The starting design is a nanobody that sits against its target, a bacterial DUF5069 domain-containing protein, mainly through its CDR3 loop, with support from CDR1 and CDR2.

Target sequence: MSTPIASFDLTQRPPRSPRSRLGGYAILPRMLDKGRAVLAGKNGEYHYDCGLDQHIIKFIGFDPAALSKELAAGKGDGEILEWLNANAKTPRTPWEIEAWSTYQDKRGPDSDAETLGFFAEKVGQFTKTREDIKTWFDFLDLDDHVSFGGKA

Starting binder: EVQLVESGGRLVRTGGSLRLSCAASGFTSSIYEVGWFRQAPGKEREVVAAIRISNGSTTHASFVKGRFTISRDNAKNTVYLQMNSLKPEDTAVYYCAASLLFQDRRSREFAYWGQGTQVTVSS

All structures and binding outcomes here are computed, not measured. Numbering runs sequentially along each chain rather than by an antibody scheme. Each design mutates the parent, the best binder so far.

Binder Tyr32 and Arg52 both hydrogen-bond to target Asp49, Arg52 also forming a salt bridge, while binder Gln103 pairs backbones with target Leu52. Does a design with Tyr32 to Asp, Arg52 to Thr and Gln103 to Glu bind less or more avidly than the parent?

Prediction: Less avidly. No reliable pose emerges. Losing the hold on Asp49 may contribute, but the mutations cannot be judged separately.

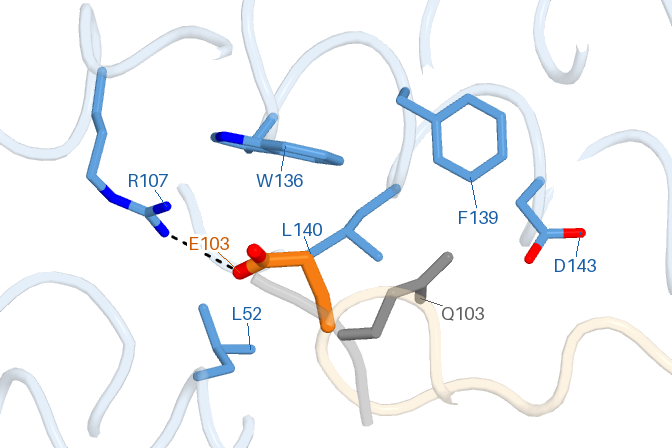
Gln103 to Glu, with the old side chain gray, the new one orange and target residues, including Leu52, Arg107 and Trp136, blue. Only one of the repeated predictions is pictured each time, with dashes for its possible hydrogen bonds; the discussion ignores those that don't recur across predictions.

Binder Arg52 pairs with target Asp49, binder Phe102 rests against target Phe118, Trp136 and Phe139, and binder Arg105 bridges to target Glu45 and Asp143. Would Arg52 to Asp, Phe102 to Trp and Arg105 to Ile leave binding unaffected?

Prediction: No, binding would drop sharply. The binder's placement is uncertain, but removing positive partners for the target's acids is a likely cost.

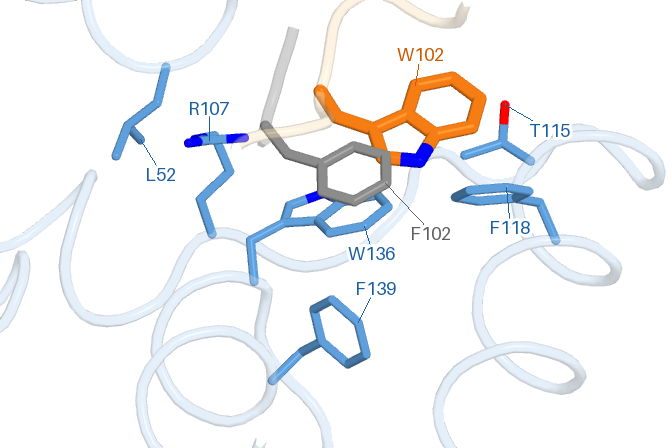
Phe102 to Trp, near target Phe118, Trp136 and Phe139.

Binder Thr28 has no steady contact, while binder Asp104 forms salt bridges with target Arg30 and Lys34, and binder Arg105 with target Glu45 and Asp143. With Thr28 to Gln, Asp104 to Arg and Arg105 to Lys, would the complex be more or less stable?

Prediction: Far less stable. There is no dependable pose, though arginine at 104 would plausibly be repelled by the target's basic pair.

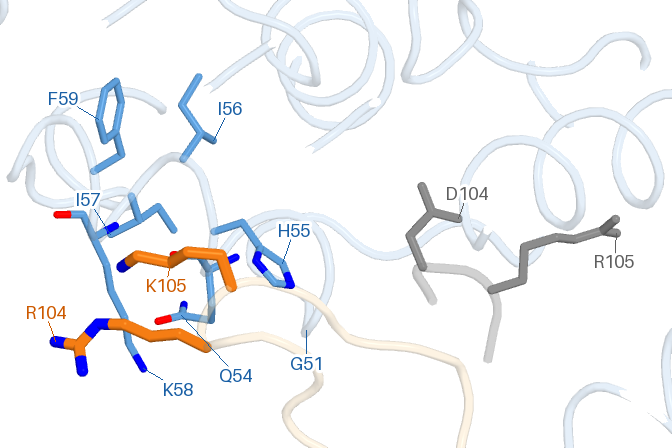
Asp104 to Arg and Arg105 to Lys, overlaid on the parent's pose, with target Gln54, His55 and Lys58.

Binder Glu109 hydrogen-bonds to target His47. True or false: with Glu109 to Arg, the design no longer binds as well as the parent.

Prediction: True, it binds much less well. The new contacts are unresolved, but a long, positive side chain probably cannot replace glutamate as the histidine's partner.

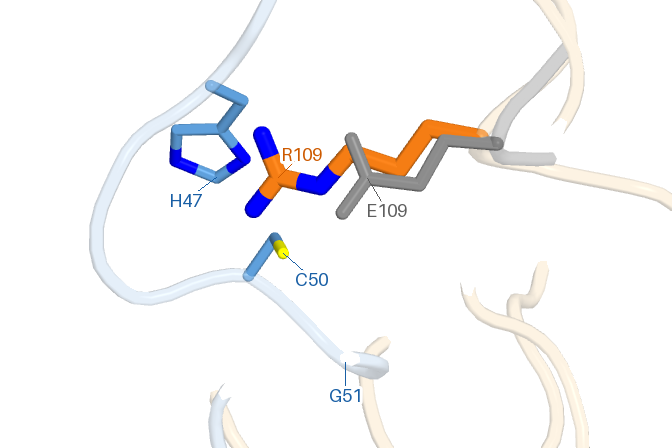
Glu109 to Arg, overlaid on the parent's pose, near target His47, Cys50 and Gly51.

Binder Gln103 holds target Leu52 through its backbone alone. Is Gln103 to Met an upgrade for binding?

Prediction: Yes, an upgrade, and this design becomes the parent. Met103 keeps the backbone bond and nestles against target Trp136, Phe139 and Leu140, although binder Phe102 leaves target Phe118. A flexible, nonpolar side chain apparently suits this hydrophobic patch better than an amide does.

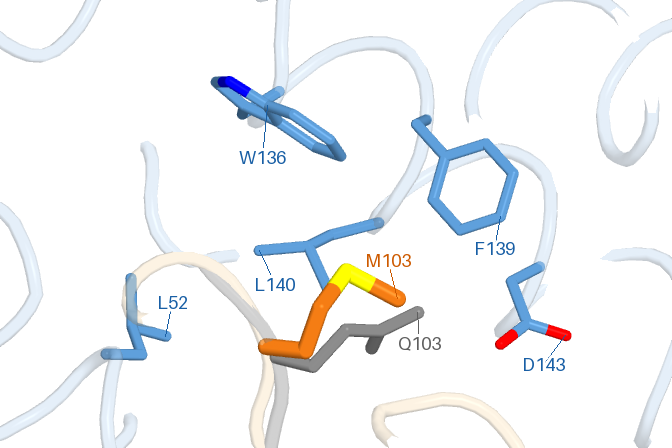
Gln103 to Met, near target Trp136, Phe139 and Leu140.

Binder Leu100 touches target Thr115 and Phe118, and binder Met103 occupies the hydrophobic patch. Does a design with Leu100 to Gly and Met103 to Glu bind less or more avidly?

Prediction: Far less avidly. Gly100 makes no steady contact, while Glu103 forms a salt bridge with target Arg107 but loses target Phe139. The pose shifts, breaking binder Tyr32's bond to target Asp49. The new charge pair seemingly cannot repay the lost nonpolar packing.

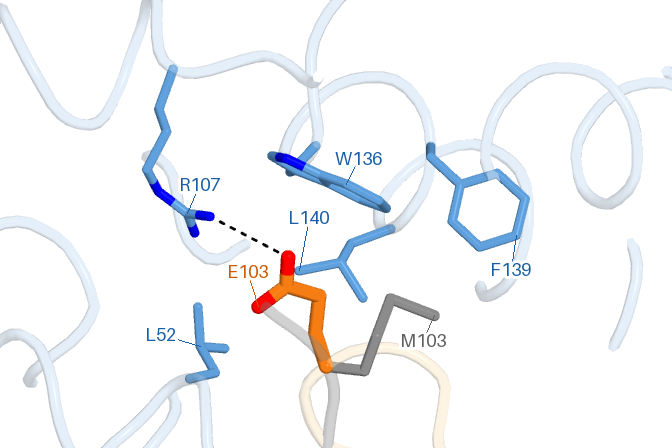
Met103 to Glu, near target Arg107, Trp136 and Leu140.

Binder Asp104 bridges to target Arg30 and Lys34, while binder Arg106 pairs backbones with target Glu45 and leans on target His47. Would Asp104 to Glu and Arg106 to Tyr leave binding unaffected?

Prediction: No, binding would fall steeply. No trustworthy pose is found. Position 104 keeps its charge, so its extra length, the change at 106 or both may be responsible.

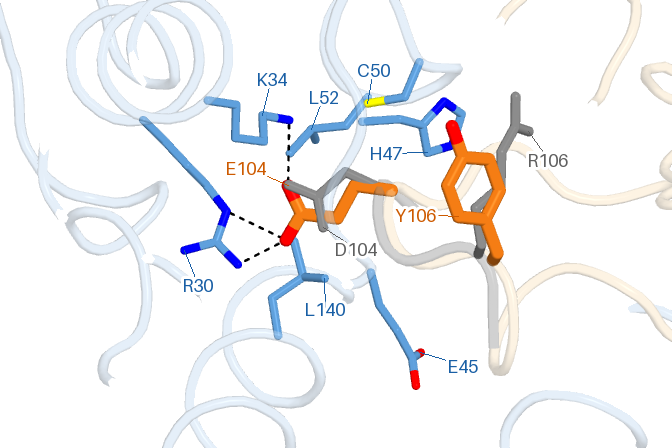
Asp104 to Glu and Arg106 to Tyr, near target Arg30, Lys34, Glu45 and His47.

Binder Met103 lies in the hydrophobic patch, and binder Glu109 bonds to target His47. If Met103 to Glu and Glu109 to Pro went in, would the complex be more or less stable?

Prediction: Less stable. Glu103 again reaches target Arg107 in a shifted pose, and Pro109 has no lasting contact. A charge among nonpolar residues and the lost histidine bond could both hurt.

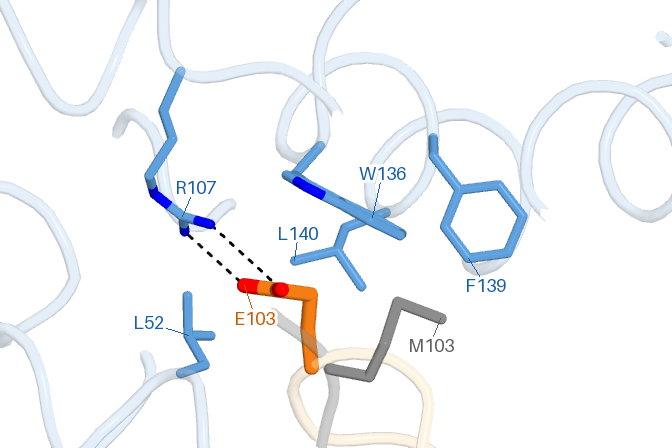
Met103 to Glu, with target Leu52, Arg107 and Trp136.

Binder Ser107 hydrogen-bonds to target Glu45. True or false: with Ser107 to Tyr, the design no longer binds as well as the parent.

Prediction: True, it binds less well. Tyr107 finds no steady partner, and binder Leu101 loses its backbone bond to target His55. Serine's short reach probably places a hydroxyl where tyrosine cannot.

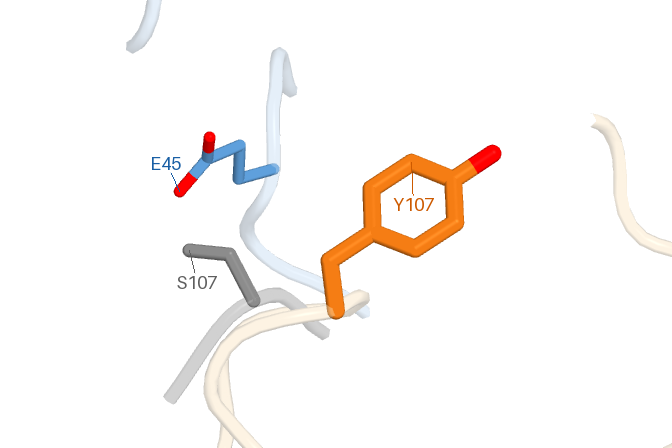
Ser107 to Tyr, beside target Glu45.

The backbone of binder Leu101 bonds to target Leu52 and His55, and binder Phe102 rests on target Arg107 and Trp136. Is Leu101 to Glu with Phe102 to Tyr an upgrade for binding?

Prediction: Yes, an upgrade, and both mutations carry forward. Those contacts persist, Glu101 now also lies against target His55, and binder Met103 gains target Phe118. The added packing may explain the gain, despite binder Glu1 nearing the like-charged target Glu114, but neither mutation can be credited alone.

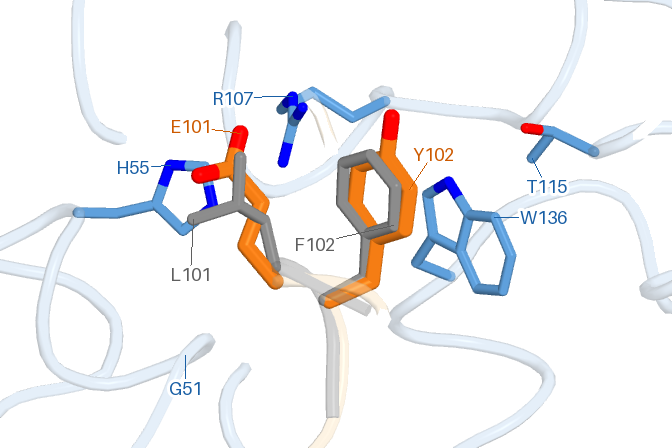
Leu101 to Glu and Phe102 to Tyr, near target His55, Arg107 and Trp136.

Binder Glu101 touches target His55 and bonds through its backbone to that residue and target Leu52. Does the Glu101 to Asp design bind less or more avidly than the parent?

Prediction: Much less avidly. Asp101 keeps His55 and touches target Gly51 but loses the Leu52 bond, while binder Tyr102 trades target Arg107 for Phe118. The shorter side chain may pull the loop out of register.

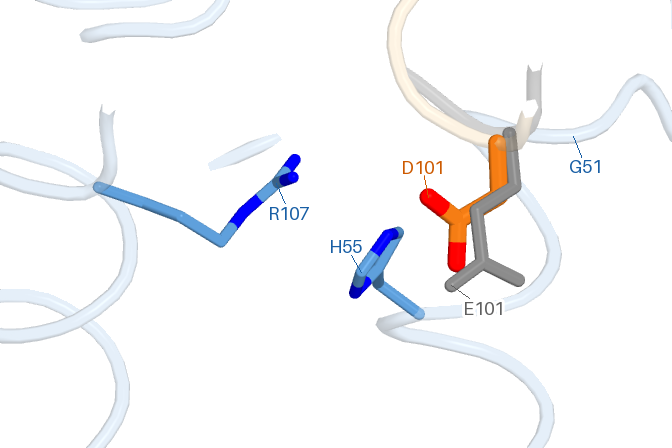
Glu101 to Asp, near target Gly51, His55 and Arg107.

Binder Tyr32 bonds to the backbone of target Asp49 and touches target Cys50, Gly51 and Gln54. Binder Glu33 only grazes target His47, and binder Phe110 has no steady contact. Would Tyr32 to Asp, Glu33 to Arg and Phe110 to Trp leave binding unaffected?

Prediction: No, binding would rise, making this the parent. Asp32 bonds to the backbone of target Gly51, Arg33 takes over the Asp49 bond, and Trp110 remains unengaged. Binder Arg52 gains target Gln54, and binder Tyr102 gains target Leu52 and His55. The rearranged CDR1 bonds plausibly help, though individual contributions are unknown.

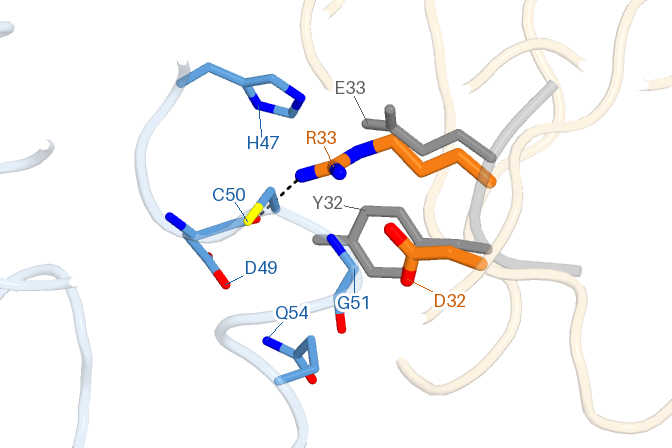
Tyr32 to Asp and Glu33 to Arg, near target Asp49, Cys50 and Gly51.

Binder Arg52 grips target Asp49, and binder Tyr102 now hydrogen-bonds to target Gln104 and Arg107. With Arg52 to Gln and Tyr102 to Phe, would the complex be more or less stable?

Prediction: Less stable. Gln52 bonds to target Gln54 instead of Asp49, and Phe102 keeps some packing but neither hydrogen bond. These losses seem to outweigh new links from binder Ser54 to target Lys58 and binder Glu101 to target Arg107.

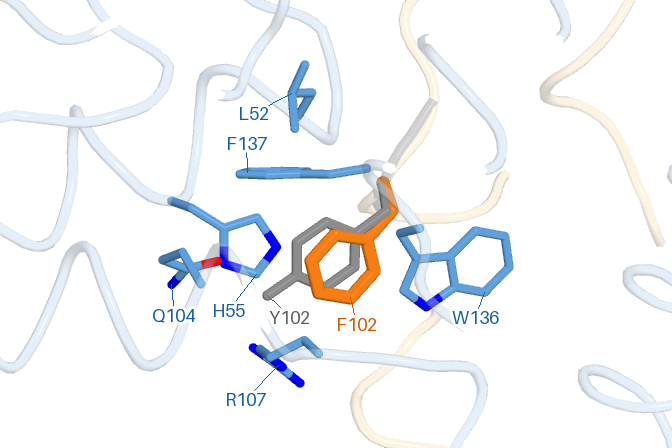
Tyr102 to Phe, near target His55, Gln104, Arg107 and Trp136.

Binder Thr28 hydrogen-bonds to target Asp112, and binder Ala111 touches target Phe118. True or false: with Thr28 to Ile and Ala111 to Ile, the design no longer binds as well as the parent.

Prediction: False; it binds about as well, and the parent stays. Each isoleucine touches the same partner as before. The Asp112 hydrogen bond disappears, perhaps offset by a new backbone bond between binder Met103 and target Gly51.

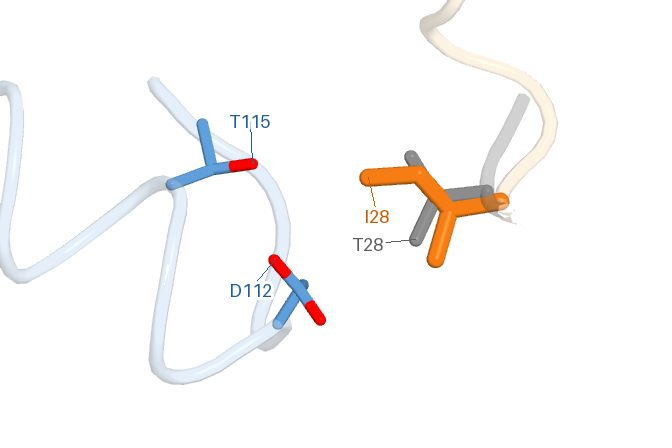
Thr28 to Ile, near target Asp112 and Thr115.

Binder Arg52 holds target Asp49 and touches target Gln54, while binder Ser54 only brushes target Gln54 and Lys58. Is Arg52 to Asn with Ser54 to Asn an upgrade for binding?

Prediction: No, a large downgrade. Asn52 scarcely reaches target Gln54, and Asn54 has no steady contact. Losing the Asp49 salt bridge and hydrogen bond is the likeliest cause.

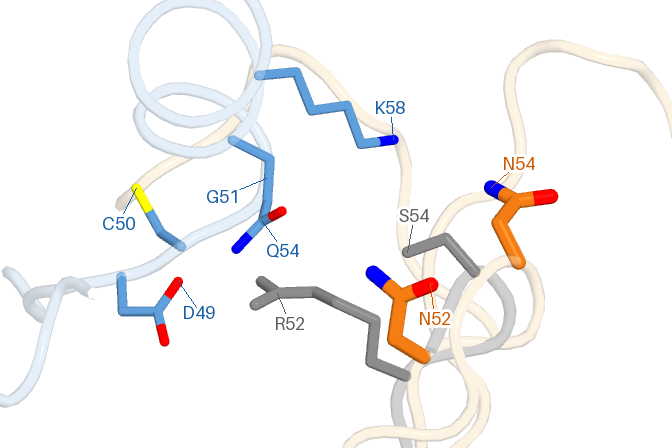
Arg52 to Asn and Ser54 to Asn, near target Asp49, Gln54 and Lys58.

The best design overall combines Tyr32 to Asp, Glu33 to Arg, Leu101 to Glu, Phe102 to Tyr, Gln103 to Met and Phe110 to Trp. It is predicted to bind far better than the start, with a confidently modelled interface.

Final binder: EVQLVESGGRLVRTGGSLRLSCAASGFTSSIDRVGWFRQAPGKEREVVAAIRISNGSTTHASFVKGRFTISRDNAKNTVYLQMNSLKPEDTAVYYCAASLEYMDRRSREWAYWGQGTQVTVSS

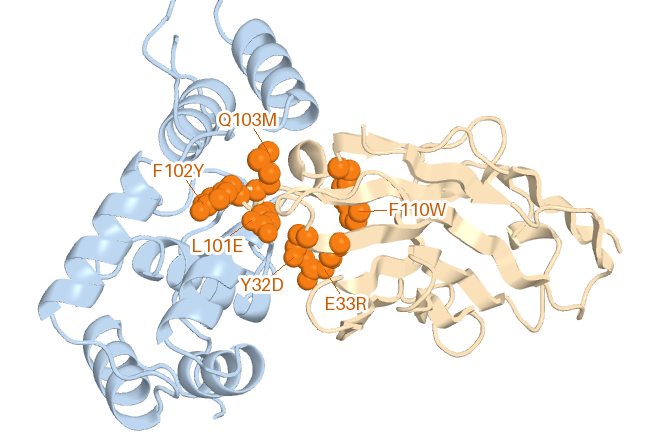
The final complex, with the target pale blue, the binder pale orange and mutated side chains as orange spheres.

Against this target, the predictions favor a CDR3 with a nonpolar anchor among well-matched polar groups. Binder Met103 suits target Trp136 and Phe139, glutamate rather than aspartate at 101 sits by target His55, and tyrosine at 102 both packs and bonds to target Gln104 and Arg107. Further along, they favor a small serine at 107 for target Glu45 and glutamate at 109 for target His47.

They also favor complementary charges, though this evidence comes from combined mutations: binder Asp104 for target Arg30 and Lys34, binder Arg105 for target Asp143, and binder Arg52 for target Asp49, with binder Asp32 and Arg33 bonding to the nearby target backbone. Binder positions 28 and 111 tolerate isoleucine together. The changes to avoid are those that remove or reverse these charge pairs, put an acid at 103, shorten the acid at 101, or place tyrosine at 107 or arginine at 109.